The target is a polymerase nucleotidyl transferase domain-containing protein from Bacteroidota.

Target sequence: MIVADETPAFKVIKESIIELLPESSIILFGSMARHDHSDDSDYDLMIITKDFHDNKQIRLFKSLIRKKLAHNHIPADIIIQSKEEVELKKKITGHIVRQAIMEGIPLTSGDENSFKQLQS

Starting minibinder: SDEEILDEIADILMNLEINGVFSEEEISLLASLLKKSKSANKILVIFLKSEYKKAKKEKEKLKEQIKELADKMAELGSDKEVVKELKKIVQ

Predicted starting complex, target first:
């Protein structure tokens, strides 16, 4: 398993998310993870939370995080799923959560073993 | 709509992060929006706790504004637990 190299953008992404969701894991997927992106590409991020949040809470978290990252010139598309939701949805062929698990790279080195477990 | 209310709340909270303090109009508006959307209460507490912890130059002004927000929320009949948590942030 490969953890993404620390960049200034990855540091800002991690800090912005952890301030609001301190026990979360952050997965980079999509073109940035596949290394087939342009300089104008958006970051595709999946945030895996310890606890379930309802749809209104998810909407507010996404809005805040997206705005914080945009303020720092990091355009991002964000999905937020609890650990439990990831375990269920990763089994669904064609689901974005499954795609993120299969092609994604964890942004924190402490999450390597946990992420490997999700991929199995 | 609920989506519009949550986006307005997010905009006010982002302005706080950028500016370090609320405007006077934002405090009253935020209190009224939070009455319409109770789902935002937990996130509000998390956000304000983080911002107050980070505050330096405007920390005393922000402290007064968080107290003012809590008082306005109480006046509007918002959840007593949330009001209590906000006041606890700035103790």
């Amino acid at each position: 398993m490969i953890v993404a190299d620390e960049t200034p953008a990855f540091k800002v992404i991690k800090e912005s998310i952890i301030e609001l969701l301190p026990e979360s894991s952050i997965i980079l997927f999509g073109s940035m993870a596949r290394h087939d992106h342009s300089d104008d590409s958006d970051y595709d991020l999946m945030i895996i939370t310890k606890d379930f949040h309802d749809n209104k809470q998810i909407r507010l978290f996404k809005s805040l995080i997206r705005k914080k990252l945009a303020h720092n010139h990091i355009p991002a598309d964000i999905i937020i799923q609890s650990k439990e939701e990831v375990e269920l949805k990763k089994k669904i062929t064609g689901h974005i959560v499954r795609q993120a698990i299969m092609e994604g790279i964890p942004l924190t080195s402490g999450d390597e073993n946990s992420f490997k477990q999700l991929q199995s | 709509s609920d989506e519009e209310i949550l986006d307005e709340i997010a905009d006010i909270l982002m302005n706080l992060e950028i500016n370090g303090v609320f405007s006077e109009e934002e405090i009253s508006l935020l209190a009224s929006l939070l009455k319409k959307s109770k789902s935002a209460n937990k996130i509000l507490v998390i956000f304000l706790k983080s911002e107050y912890k980070k505050a330096k130059k405007e920390k005393e002004k922000l402290k007064e504004q968080i107290k003012e927000l809590a008082d306005k929320m109480a006046e509007l009949g918002s959840d007593k637990e949330v009001v209590k948590e906000l006041k606890k942030i700035v103790q």

Every structure here is computed, and the effect of each edit is inferred from those predictions rather than measured.

The first variant changes the binder's Leu13 to Ala and Ile46 to Val, where the original side chains rest against the target's Leu64 and Leu20, respectively. Relative to the starting design, predicted affinity is lowered, so the start remains the incumbent, the design to beat. No reliable binding pose emerges. Both edits trim hydrophobic side chains, which may loosen the fit against those leucines.

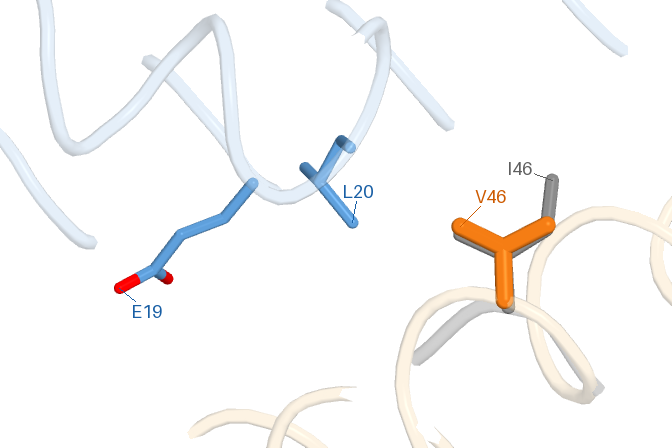
Ile46 to Val beside target Glu19 and Leu20, with the old side chain in gray, the new one in orange and the target's residues in blue. Here and below, any dashes link polar atoms that lie close in one sampled model; the discussion ignores those that don't recur across predictions.

Next come Asp2 to Tyr, Leu6 to Arg and Leu13 to Asp. In the incumbent, Asp2 forms a salt bridge with target Lys56, Leu6 lies against target Lys56 and Arg59, and Leu13 meets target Leu64. With these edits, the complex is predicted to be far less stable, and its arrangement is uncertain. Any of them could be responsible: one removes a salt bridge, one adds positive charge beside basic residues, and one puts an acid against a leucine.

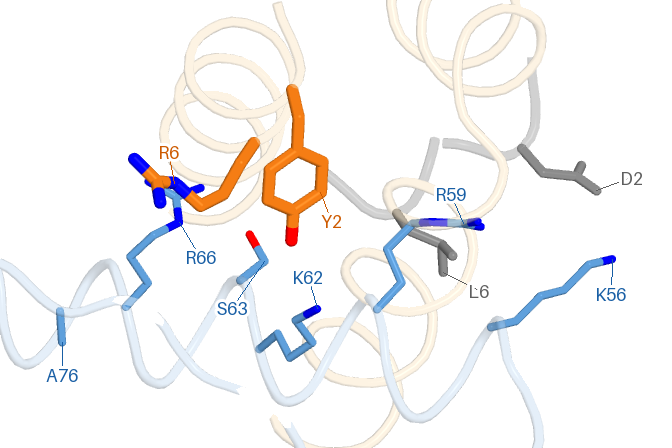
Leu6 to Arg and Asp2 to Tyr, laid onto the incumbent's pose near target Lys56, Arg59 and Ser63.

Asp2 to Ser and Asp7 to Asn neutralize two binder acids. Asp2 pairs with target Lys56, while Asp7 pairs with target Lys67 and hydrogen bonds to target Ser63. If both edits were made, binding would be expected to suffer badly. The variant cannot be placed with confidence, but the result suggests that negative charge on the binder's first helix matters against this basic surface.

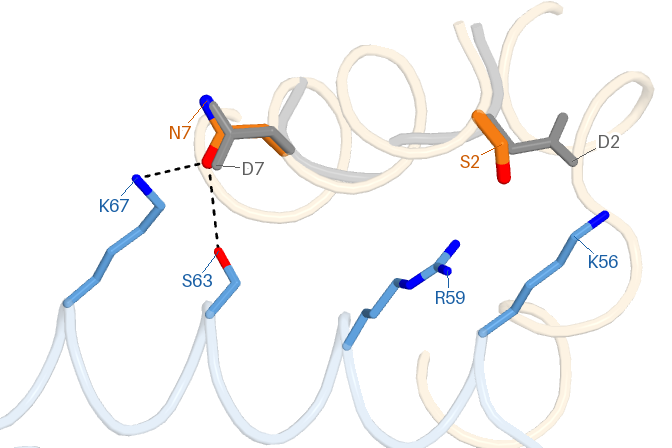
Asp7 to Asn and Asp2 to Ser, with target Lys56, Arg59, Ser63 and Lys67.

Ile46 to Val now appears alone, shortening the binder side chain that sits on target Leu20. Predicted binding worsens. Valine only grazes target Glu19 and Leu20, so in this design isoleucine's extra carbon seems to supply useful reach.

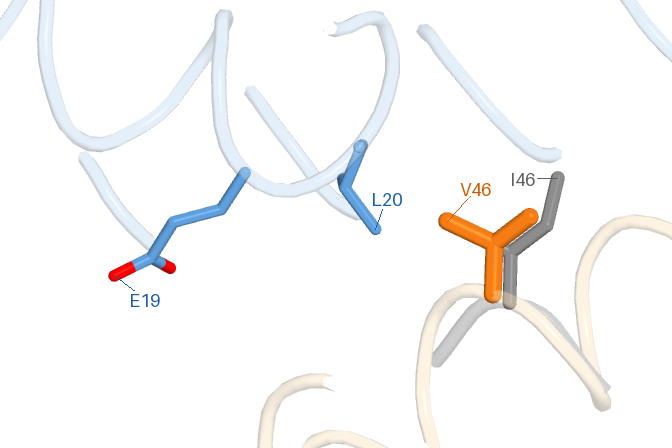
Ile46 to Val, next to target Glu19 and Leu20.

Consider Met14 to Ile, at a first-helix position that touches the target's Lys67, Lys68 and His71. Modelled affinity falls below the incumbent's. Isoleucine keeps both lysines but trades His71 for target Leu64. Meanwhile, binder Ala10 picks up target Ser63 and binder Ile9 loses target Leu60, hinting that the branched side chain seats the helix a little differently.

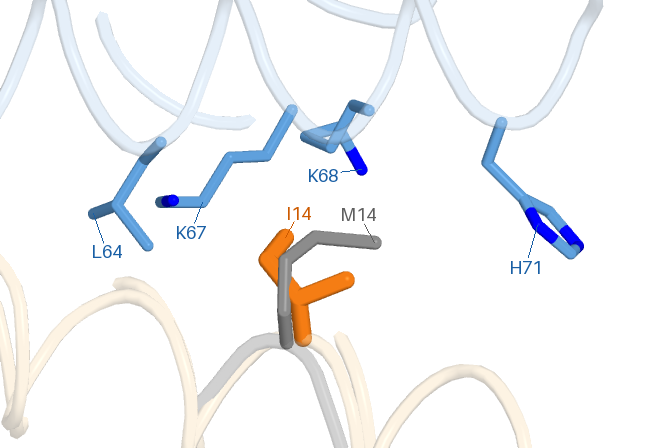
Met14 to Ile among target Leu64, Lys67, Lys68 and His71.

On the binder's third helix, Ser50 to Ala replaces a residue that hardly reaches target Glu19. Assuming the binder acquires this edit, the complex is expected to be more stable, and the variant becomes the incumbent. Ala50 settles against Glu19. Alanine favors helices more than serine does and has no hydroxyl to strip of water, either of which could explain the gain.

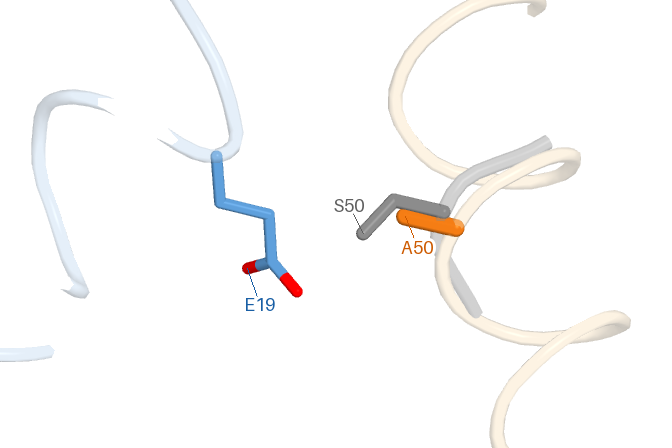
Ser50 to Ala, facing target Glu19.

Ile43 to Pro alters the same helix where it meets the target's Gln57, Leu60 and Phe61. If this edit were made, binding is predicted to be severely compromised. Proline touches the same residues, and binder Ile46 and Lys54 even gain packing against target Phe61 and Glu19, respectively. The contacts do not explain the drop.

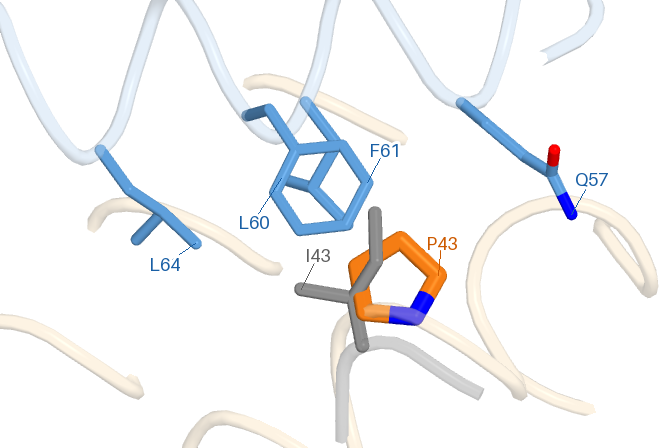
Ile43 to Pro, with target Gln57, Leu60, Phe61 and Leu64.

The next variant combines Asp11 to Ser with Ile46 to Val. The binder's Asp11 makes a salt bridge to target Lys67, and its Ile46 leans on target Leu20. Computed binding worsens sharply, leaving no dependable pose. Weakening a contact on each of the two interface helices at once may be too much.

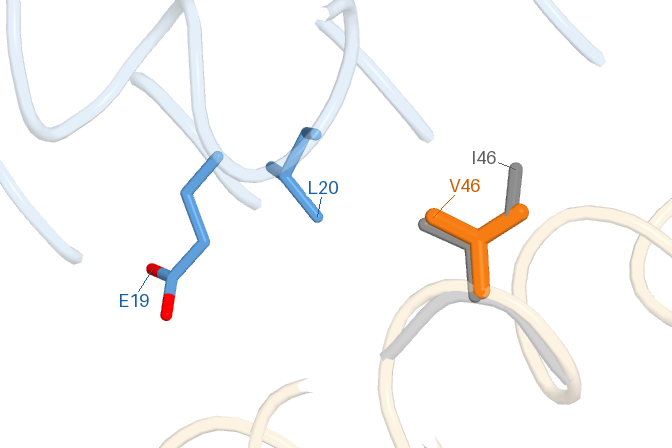
Ile46 to Val, shown with target Glu19 and Leu20.

Now take Glu3 to Asp, Met14 to Ile and Ile43 to Pro together. In the incumbent, Glu3 pairs with target Arg59, Met14 touches target Leu64, Lys67 and Lys68, and Ile43 covers target Gln57, Leu60 and Phe61. Predicted affinity is raised, and all three edits are carried forward.

Each new residue keeps its predecessor's partners, and binder Ile46 adds target Phe61. Yet two of these edits lost when tried alone. The shorter acid may let the helices sit in a way that suits them, or Ile14 and Pro43 may suit each other, but no single edit can take the credit.

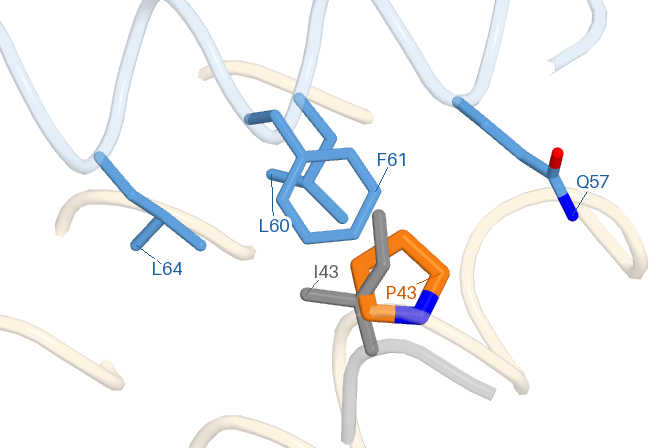
Ile43 to Pro, opposite target Gln57, Leu60, Phe61 and Leu64.

Glu17 to Tyr comes with Leu62 to Ile. The binder's Glu17 forms a salt bridge with target Lys68 but also lies near the like-charged target Glu19, while Leu62, on the binder's fourth helix, has no lasting target contact. With both edits, the modelled complex is more stable, making this the new incumbent.

Tyr17 lies against target Lys68 and His71 and hydrogen bonds to target Asn72. Binder Glu51 now pairs with Lys68, binder Asp7 switches from target Lys67 to Arg59, and binder Ala10 loses target Leu64. Tyrosine plausibly helps by easing repulsion and adding a broad ring, though a contribution from Ile62 cannot be excluded.

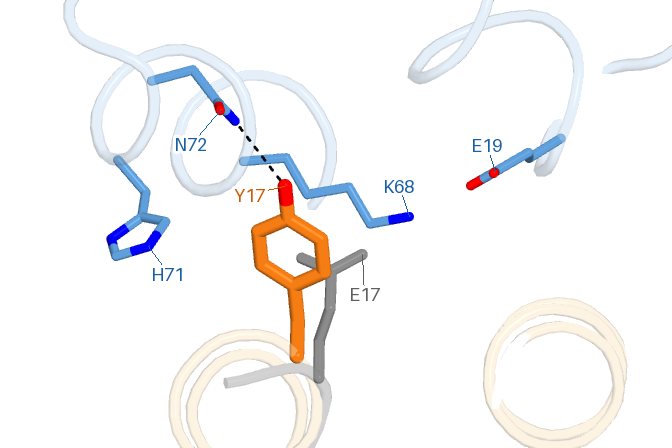
Glu17 to Tyr among target Glu19, Lys68, His71 and Asn72.

Leu76 to Ala shrinks another fourth-helix residue that makes no consistent contact with the target. Were this edit made, binding would be expected to weaken greatly. The prediction finds no convincing pose. Perhaps the leucine supports the binder's own fold, holding the interface helices in position from a distance.

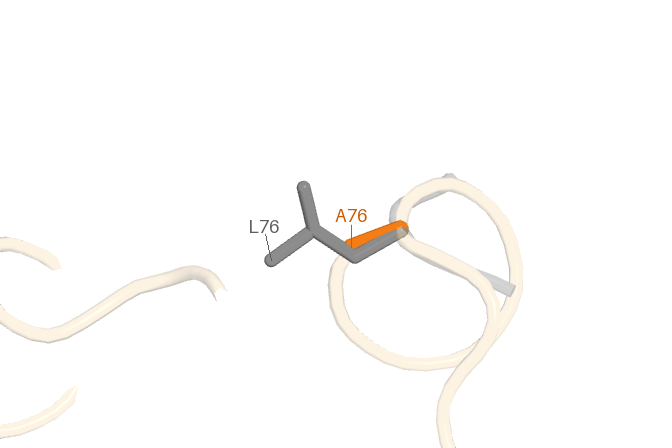
Leu76 to Ala, laid onto the incumbent's pose, with no target residue close enough to draw.

Leu6 to Tyr, Ala40 to Phe and Pro43 to His all introduce aromatic rings. The binder's Leu6 contacts target Lys56 and Arg59, its Ala40 just brushes target Leu60, and its Pro43 meets target Gln57, Leu60 and Phe61. Predicted binding becomes much worse, with no clear docking arrangement. Crowding is a likely cause, since all three larger side chains face the same short stretch of target helix.

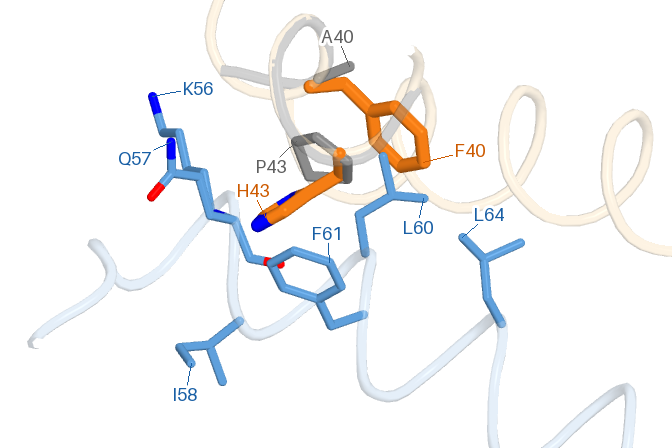
Pro43 to His and Ala40 to Phe, laid onto the incumbent's pose near target Lys56, Gln57, Leu60 and Phe61.

Consider Asp11 to Ser, Glu26 to Gln and Glu85 to Gln. Of these binder acids, only Asp11 steadily engages the target, through its salt bridge to Lys67. Computed affinity is neither clearly raised nor lowered, and the incumbent stays. Ser11 scarcely reaches Lys67, while binder Ala10 regains target Leu64. This salt bridge appears dispensable when the rest of the interface is intact.

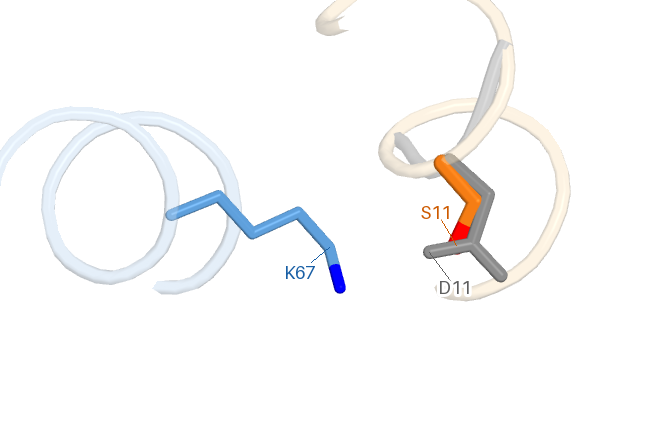
Asp11 to Ser, beside target Lys67.

Glu8 to Lys and Glu81 to Lys reverse charges at binder positions without a regular target partner. They accompany Ile46 to Val, where the isoleucine now touches both Leu20 and Phe61 of the target. Given these edits, the complex is predicted to be about as stable as before, and they are not kept. Val46 loses Phe61 but holds on to Leu20, which may be enough in this background.

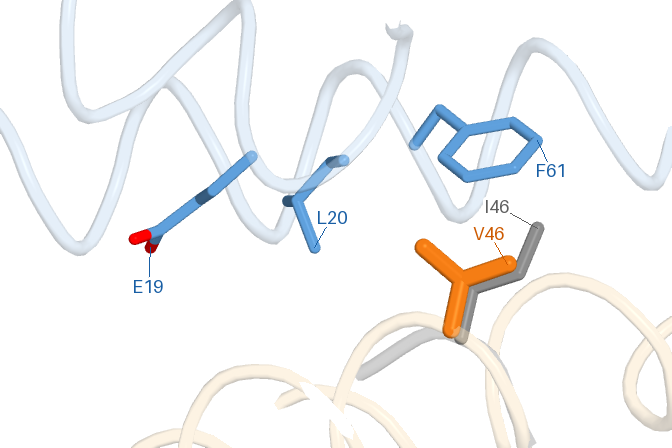
Ile46 to Val, with target Glu19, Leu20 and Phe61.

The pairing of Asp11 to Ser and Ile46 to Val returns on the current incumbent, where Asp11 bridges to target Lys67 and Ile46 contacts target Leu20 and Phe61. If both were made, modelled binding would be badly compromised. No trustworthy pose remains. Each edit has just been tolerated in other company, so the two contacts may back each other up.

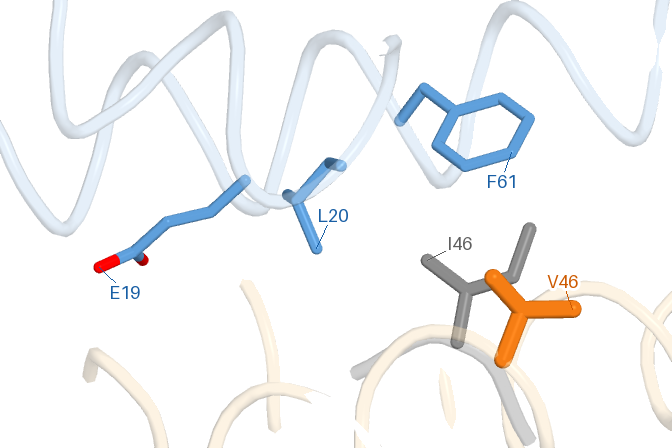
Ile46 to Val, laid onto the incumbent's pose beside target Glu19, Leu20 and Phe61.

Another variant makes Ile14 to Met, Ile18 to Gln and Pro43 to Val. The binder's Ile14 sits against target Lys67 and Lys68, its Ile18 against target His71, and its Pro43 against target Gln57, Leu60 and Phe61. Predicted binding roughly holds, so the incumbent stands. All those contacts survive, and Met14 adds target Leu64. These positions seem to accept more than one combination of side chains.

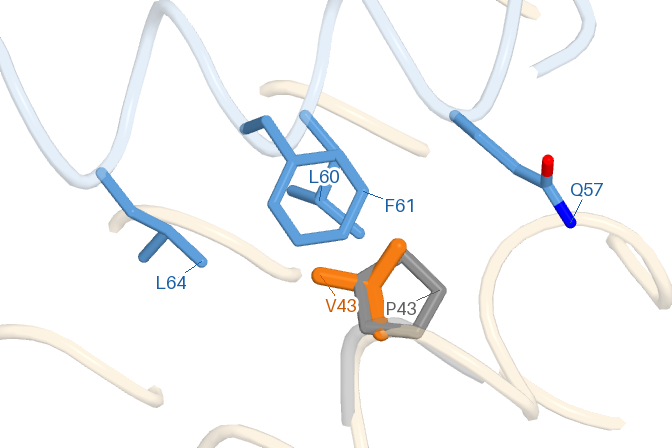
Pro43 to Val, facing target Gln57, Leu60, Phe61 and Leu64.

Take Leu34 to Ile with Ile46 to Val. Leu34, on the binder's second helix, has no persistent target contact, while Ile46 rests on target Leu20 and Phe61. Expected affinity drops far below the incumbent's, and the binding pose is unresolved. Branching near the backbone at position 34 might disturb the fold and compound the smaller contact at 46, though that edit is not tested alone.

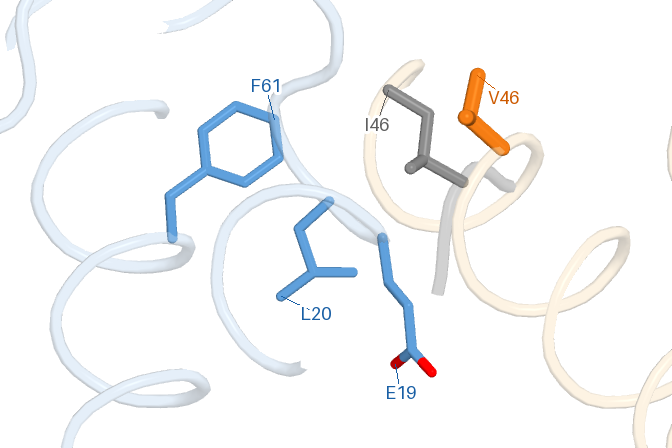
Ile46 to Val, overlaid on the incumbent's pose with target Glu19, Leu20 and Phe61.

Ile46 to Val, again at the contact with target Leu20 and Phe61, is also paired with Glu58 to Asn, at a binder loop position with no steady hold on the target. With this pair, the computed complex is about as stable as before, and the incumbent is retained. Val46 keeps Leu20 and gives up Phe61, consistent with Leu20 being the more important partner.

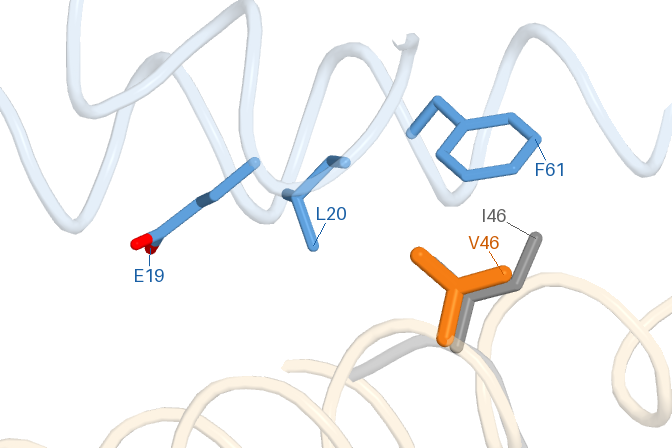
Ile46 to Val, near target Glu19, Leu20 and Phe61.

The best design overall carries Glu3 to Asp, Met14 to Ile, Glu17 to Tyr, Ile43 to Pro, Ser50 to Ala and Leu62 to Ile. Its interface is modelled with confidence, and its predicted binding is far better than that of the start.

Final sequence: SDDEILDEIADILINLYINGVFSEEEISLLASLLKKSKSANKPLVIFLKAEYKKAKKEKEKIKEQIKELADKMAELGSDKEVVKELKKIVQ

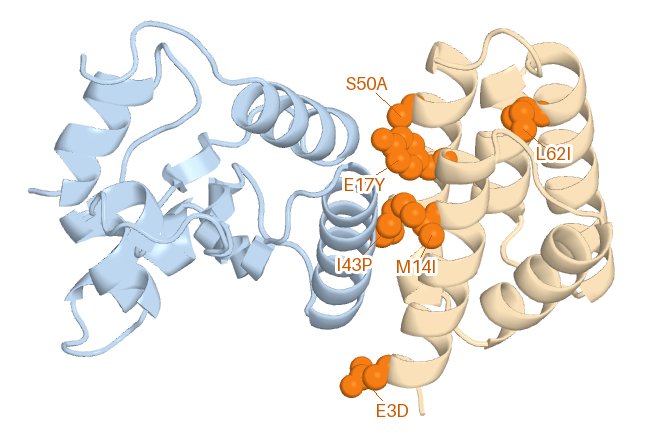
The whole final complex, with the target in pale blue, the binder in pale orange and the side chains that differ from the start as orange spheres.

Against this target, the predictions favor a binder with an acidic first helix and a closely fitted hydrophobic center. Aspartates at binder positions 2, 3, 7 and 11 answer the target's Lys56, Arg59 and Lys67. The binder's Ile9, Leu13, Ile46 and Phe47 cover the nonpolar patch formed by target Leu20, Leu60, Phe61 and Leu64, alongside a compact nonpolar residue at binder position 43 whose best identity depends on the other edits. Near target Glu19, the favored design has a small alanine at position 50 and, in place of an acid at 17, a tyrosine that reaches target Lys68, His71 and Asn72.

The predictions disfavor neutralizing binder Asp2 and Asp7 together, putting charges in place of Leu6 and Leu13, and loading positions 6, 40 and 43 with rings, although each was tested only as part of a group. Isoleucine is the safer choice at binder position 46, because valine at best breaks even and fares poorly alongside Ser11 or Ile34. They also favor keeping the binder's Leu76, which appears to matter even without touching the target.